Q: The target is a DUF309 domain-containing protein from a Deltaproteobacteria bacterium, and the binder is a nanobody, with each chain numbered sequentially.

Target sequence: MAAARFPTGFGAAVRRFNAGEFFEAHEGFEELLDEVEGDDRWNLLVALIQVAVGYHKLTSDHPGAARMLRLGAEKLAAFPPIAWGVAVERLRRRIAEDLAALETGGAVGPWPAGAPPRIELVKGGPAAGAG

Starting nanobody: QVQLVESGGGLVQPGGSLRLSCAASGFSIEYAWMNWYRQVPGQGLEWVTSILLFGRTKYADSVKGRFTVSRDNPKSTVSLQMNSLKPEDTGVYYCMAKDIFNGGEKHWGQGTQVTVSS

Backbone model:
Amino acid sequence: MAAARFPTGFGAAVRRFNAGEFFEAHEGFEELLDEVEGDDRWNLLVALIQVAVGYHKLTSDHPGAARMLRLGAEKLAAFPPIAWGVAVERLRRRIAEDLAALETGGAVGPWPAGAPPRIELVKGGPAAGAG
Amino acid sequence: QVQLVESGGGLVQPGGSLRLSCAASGFSIEYAWMNWYRQVPGQGLEWVTSILLFGRTKYADSVKGRFTVSRDNPKSTVSLQMNSLKPEDTGVYYCMAKDIFNGGEKHWGQGTQVTVSS
């Protein structure tokens, strides 16, 4: 039973994100917000929504991608490197690389010179306090 | 200061139409879920419709196909087009912004009266 960390549907939203379907990923994360309202996981989902929206803006040539990614990364910084099975620090590092490329005029999407961004799910990581 | 101001309410005959507007100030609605609720006489507050960050819309079953919500982020406005109005649509309509990126804080307007009557 995999429901202990997040509501049903979280894995599907992560798979959408990892497939580069950022618009659909953000919708999946949005659907879960009400189920965790009042829970610390709400803030992590909000950060993941901001990240998905940021990459969607980037791949659709929409203004504001860098700002959205930065806001999401700032929220992620409040979590330990692994939070509720999400490899938060790895995601933050990728966002930082993409933001740096954007600031220097480099191409980021669709996946210049590298793999697409990923939300990695890990087992057995620390639940909290790993900062 | 966050402020929401509804307008466009009034008296209309059954089968008629109205367009409500919600003007927001003090924050960017781009980062909020924007919602319409109504208070029907003798009943509690009823959710009517929501429009999410990228324009995905949700509707209460009682208004699907008759009501259309839209947002204009540059103008900081949300609109509710209400067609084929029925007496049971009578109520005070409130705009509510849920500021997702600011802890989900809810901001309410003062409401606008919609009366559907012969």

How does the design sit?

A: All structures and binding effects here are computed, not measured. The nanobody's binding loops, CDR1 to CDR3, lie against the target's helices. Its Trp33, Arg56, Lys58 and Lys98 face an acidic stretch that includes target Glu30, Glu31 and Asp34, while its Phe54 and Phe101 rest on largely nonpolar patches. Each candidate edits the baseline, the best design so far.

Q: Would glutamine in place of Tyr31, in CDR1, tighten or loosen the grip?

A: Neither, the predictions suggest. Tyrosine leans on target Met68, whereas glutamine finds no lasting partner, so that contact seems to contribute little. Tyr31 stays.

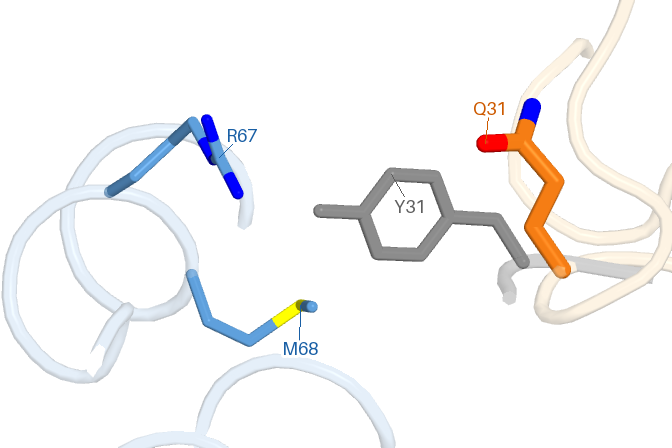
Glutamine in place of Tyr31 near target Arg67 and Met68, with the old side chain gray, the new one orange and target residues blue. In every panel, a dashed line is a polar contact in that particular model; only those that persist from model to model count as bonds in the text.

Q: With glutamate in place of Lys58, in CDR2, does the binder become less sticky?

A: Yes, far less sticky in the predictions. Lysine forms a salt bridge with target Glu31, and the variant has no reliable placement. Reversing the charge probably turns attraction into repulsion.

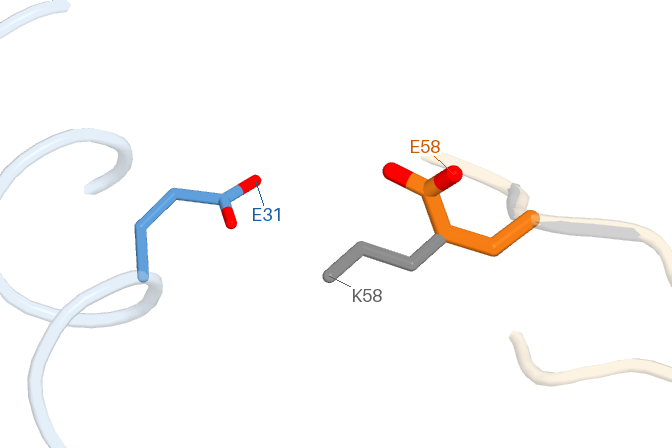
Glutamate in place of Lys58, laid onto the earlier design's pose beside target Glu31.

Q: Does arginine in place of Trp33, in CDR1, undermine what the baseline does well?

A: No, it is predicted to keep pace. Tryptophan hydrogen-bonds to target Glu30 and lies against it and Leu33. Arginine instead bonds to the Glu30 backbone and forms salt bridges with Glu30 and Asp34, apparently an even trade. Trp33 stays.

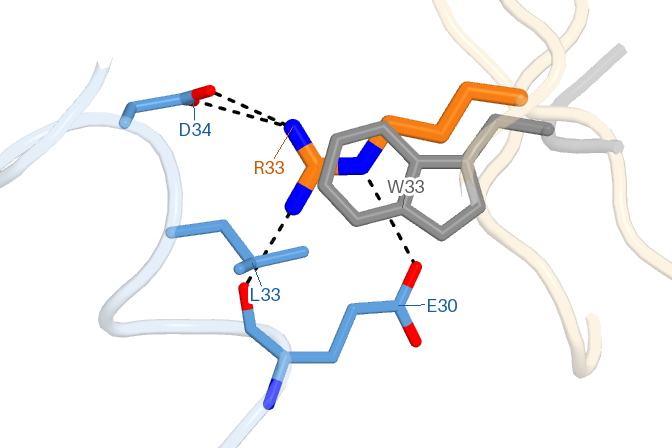
Arginine in place of Trp33, with target Glu30, Leu33 and Asp34.

Q: Would you expect valine in place of Leu52, in CDR2, to help engagement?

A: Yes, the predicted gain is large. Both side chains touch target Glu30, but binder Tyr31 now hydrogen-bonds to target Lys57, and binder Leu53 reaches target His26. The shorter valine may let the loops settle closer. This becomes the baseline.

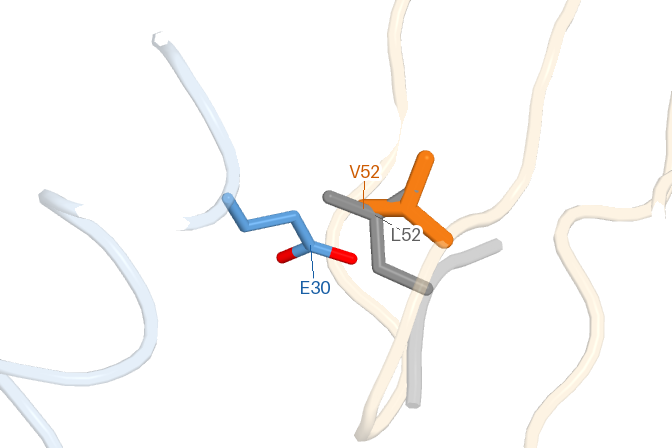
Valine in place of Leu52, beside target Glu30.

Q: Is weaker binding predicted with threonine in place of Ser28, in CDR1?

A: No, better binding is predicted. Neither residue holds a steady contact with the target. Binder Phe54 regains its starting contact with target His56, so the effect may be indirect, though the contacts do not show how. Thr28 is carried forward.

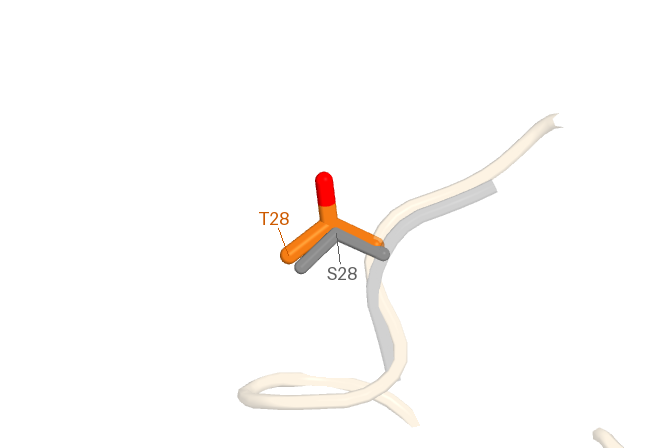
Threonine in place of Ser28, with no target residue close enough to draw.

Q: Would tyrosine in place of Leu53, in CDR2, tighten or loosen the grip?

A: Loosen it greatly, by prediction. Leucine nestles against target His26 and Glu30, and its backbone hydrogen-bonds to Glu30. The variant finds no convincing binding position, perhaps because a long, polar-tipped ring fits this spot poorly.

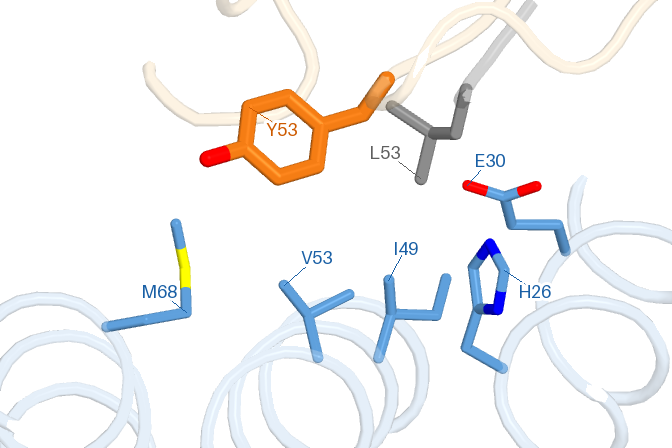
Tyrosine in place of Leu53, with target His26, Glu30, Ile49, Val53 and Met68.

Q: Does phenylalanine in place of Trp33 make the binder less sticky?

A: Yes, predicted binding falls sharply. In this baseline, tryptophan covers target Glu30, Leu33 and Asp34 and hydrogen-bonds to Glu30, while the variant's placement is uncertain. Phenylalanine lacks the hydrogen-bond donor that tryptophan and arginine share, which may be what matters.

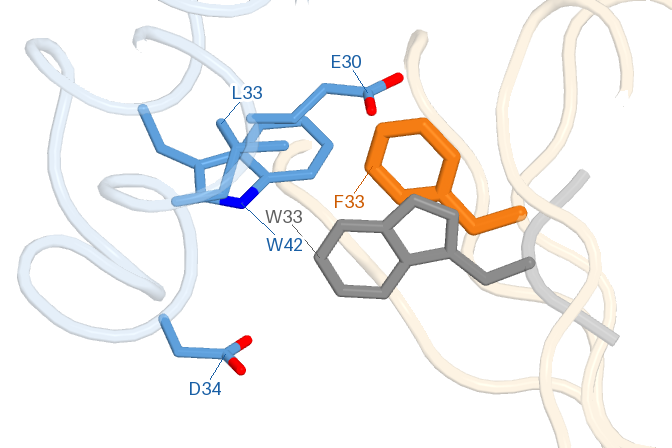
Phenylalanine in place of Trp33, with target Glu30, Leu33, Asp34 and Trp42.

Q: Does isoleucine in place of Gly104, in CDR3, undermine the baseline?

A: Yes, severely, according to the predictions. Glycine only grazes target Trp42, and isoleucine makes no lasting contact. Its branched, nonpolar side chain might disturb the loop, but the contacts do not explain so large a loss.

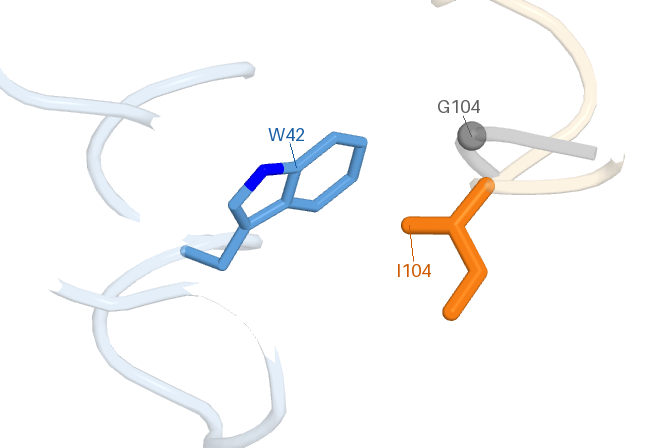
Isoleucine in place of Gly104, near target Trp42.

Q: Would you expect arginine in place of Val52 to help engagement?

A: No, it is expected to hinder it. Where valine rests against target Glu30, arginine bonds to that residue's backbone and forms a salt bridge with Asp34. However, binder Leu53 loses target His26, and binder Phe54 loses target His56. The added bulk seems to cost more than the charge pairing earns.

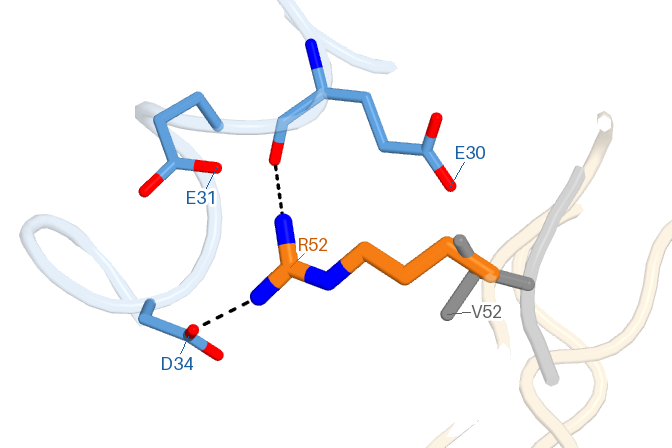
Arginine in place of Val52, with target Glu30, Glu31 and Asp34.

Q: Is weaker binding expected with glutamate in place of Val52?

A: Yes, much weaker binding is predicted. No dependable arrangement emerges for the variant. Valine sits against target Glu30, so a negative charge there is probably repelled.

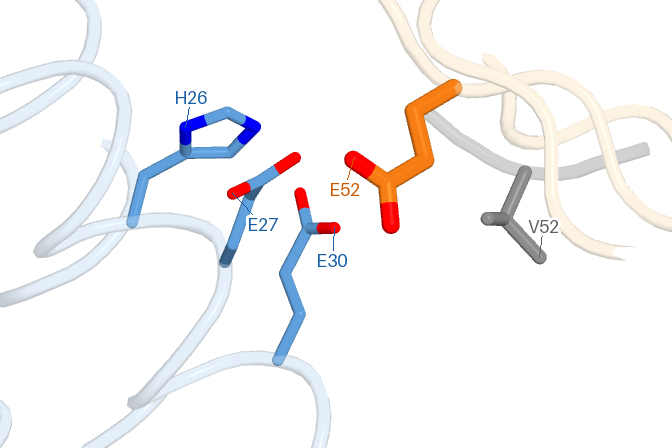
Glutamate in place of Val52, with target His26, Glu27 and Glu30.

Q: Would valine in place of Phe54, in CDR2, tighten or loosen the grip?

A: The predicted grip is far looser. The phenyl ring fits among target Phe23, His26, Val53 and His56, and without it the binder's position is unclear. Valine is probably too small to span this aromatic-rich patch.

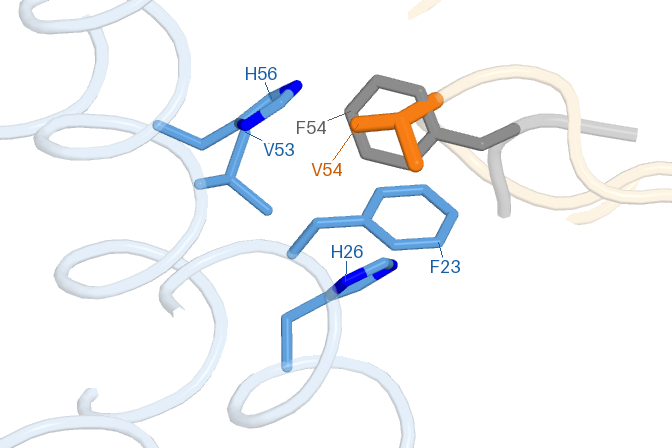
Valine in place of Phe54, with target Phe23, His26, Val53 and His56.

Q: With lysine in place of Leu53, is the binder less sticky?

A: Yes, much less, as modelled. Leucine's fit against target His26 and Glu30 gives way to an uncertain placement. With tyrosine also faring poorly, the site seems to prefer a compact nonpolar group, despite the nearby acid.

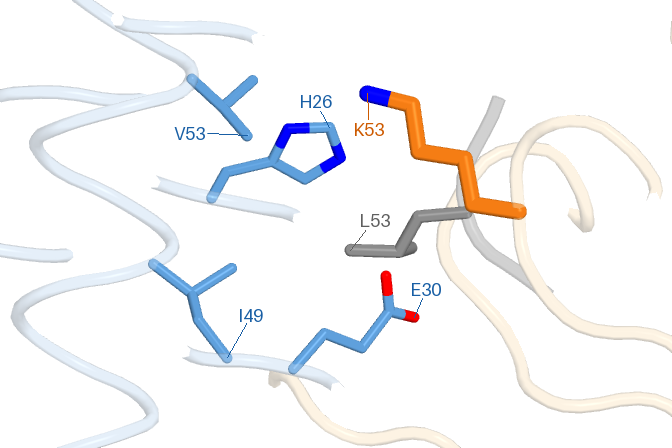
Lysine in place of Leu53, with target His26, Glu30, Ile49 and Val53.

Q: Does leucine in place of Phe101, in CDR3, undermine the baseline?

A: Yes, the predicted loss is large. Phenylalanine presses against target Val46, Ile49, Gln50 and Met68, and its backbone hydrogen-bonds to Lys75. The variant cannot be placed reliably, suggesting that this patch needs a broad ring as well as nonpolar character.

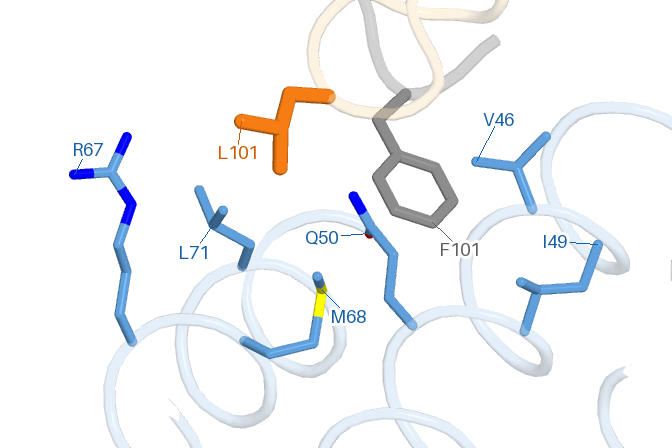
Leucine in place of Phe101, with target residues including Val46, Ile49, Gln50 and Met68.

Q: Would you expect aspartate in place of Trp33 to help engagement?

A: No, it should hinder it greatly, the predictions say. Tryptophan's hydrogen bond and packing are replaced by a negative charge close to target Glu30. Binder Leu53 also loses its hold on that residue, and binder Lys58 its salt bridge with target Glu31, so repulsion seems to unsettle the surrounding interface.

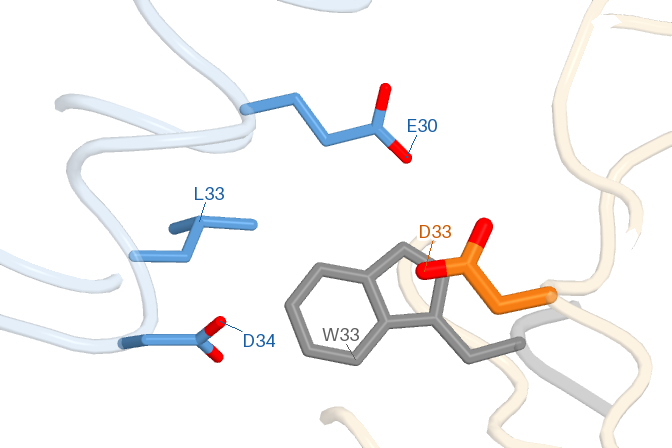
Aspartate in place of Trp33, with target Glu30, Leu33 and Asp34.

Q: Is weaker binding predicted with tyrosine in place of Phe54?

A: Yes, weaker binding is predicted. The ring still meets target Phe23, His26 and Val53, but no longer His56. The added hydroxyl may shift it within a snug site.

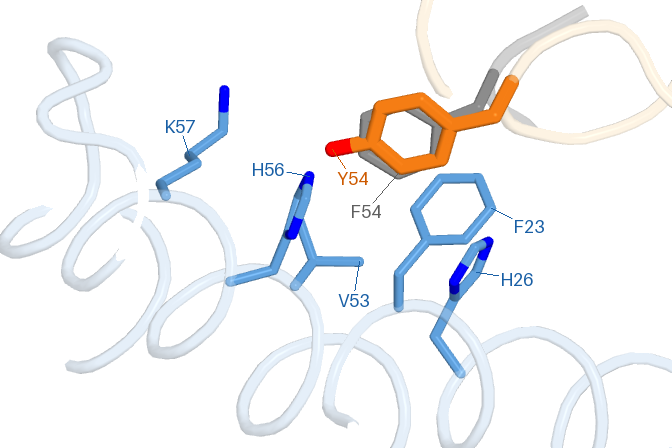
Tyrosine in place of Phe54, with target Phe23, His26, Val53, His56 and Lys57.

Q: Would lysine in place of Arg56, in CDR2, tighten or loosen the grip?

A: Likely neither, as computed. Arginine forms salt bridges with target Glu30 and Glu31 and lies along the latter. Lysine keeps just the Glu31 bridge, which appears sufficient. Arg56 stays.

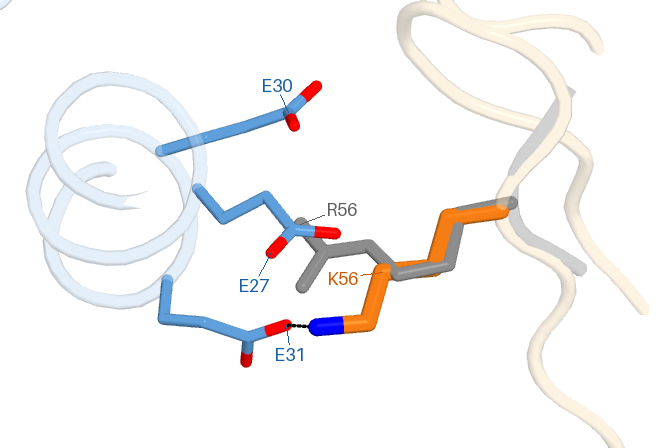
Lysine in place of Arg56, with target Glu27, Glu30 and Glu31.

Q: Does arginine in place of Gly104 make the binder less sticky?

A: No, it is predicted to become stickier. Glycine merely brushes target Trp42, whereas arginine lies against it, hydrogen-bonds to the Gly38 backbone and forms a salt bridge with Asp39. Binder Lys98 also regains its bridge to target Asp34. Reach and positive charge plausibly supply what isoleucine cannot. Arg104 joins the baseline.

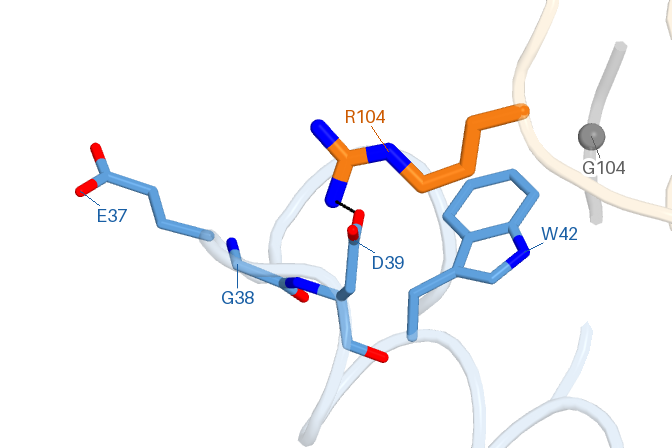
Arginine in place of Gly104, with target Glu37, Gly38, Asp39 and Trp42.

Q: Does leucine in place of Val52, restoring the original residue, undermine the baseline?

A: Yes, predicted binding weakens. Either residue touches target Glu30. Binder Arg56 gains a hydrogen bond to the backbone of target Glu27, but binder Phe101 loses target Val46. Extra bulk again seems to disturb packing elsewhere, and Val52 stays.

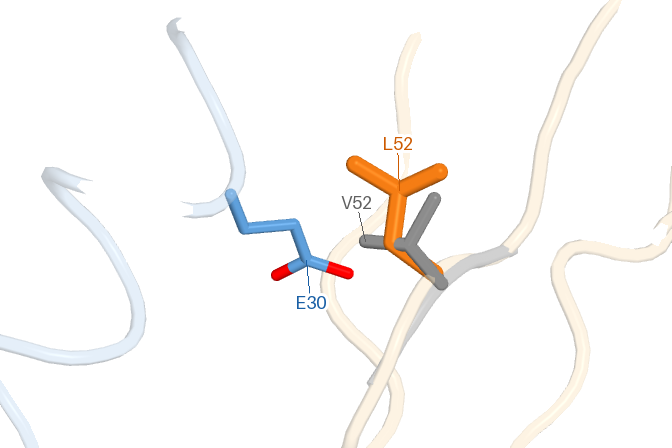
Leucine in place of Val52, beside target Glu30.

Q: Which design comes out best overall?

A: The one with threonine in place of Ser28, valine in place of Leu52 and arginine in place of Gly104. It is predicted to bind far better than the start, with a confidently modelled interface.

Final nanobody: QVQLVESGGGLVQPGGSLRLSCAASGFTIEYAWMNWYRQVPGQGLEWVTSIVLFGRTKYADSVKGRFTVSRDNPKSTVSLQMNSLKPEDTGVYYCMAKDIFNGREKHWGQGTQVTVSS

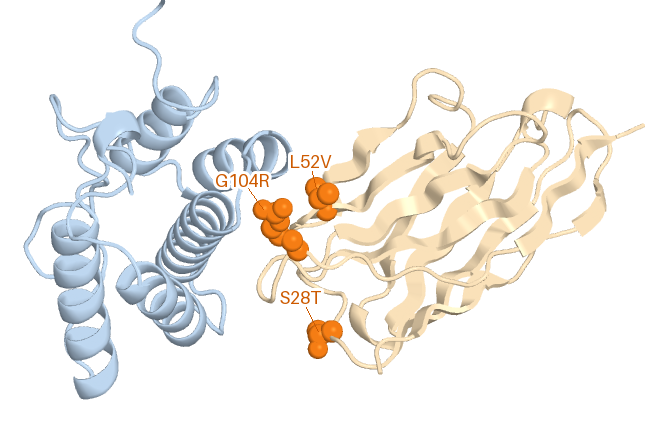
The final complex, with the target pale blue, the binder pale orange and the side chains that differ from the start as orange spheres.

Q: What does this target want from a binder?

A: The predictions favor phenylalanine at binder positions 54 and 101, filling the patches around target Phe23 and Ile49. Smaller side chains fare poorly at both, and even an added hydroxyl costs something at 54. Beside target Glu30, they favor a small valine at 52, leucine at 53 rather than tyrosine or lysine, and a large hydrogen-bond donor at 33, either tryptophan or arginine.

Positive charge suits the acidic surface where it fits: arginine or lysine at 56 and lysine at 58 facing target Glu31, and arginine at 104 reaching target Asp39. Threonine is favored at 28 for unclear reasons, and position 31 tolerates glutamine. The predictions argue against negative charge at 33, 52 or 58, extra bulk at 52 and isoleucine at 104.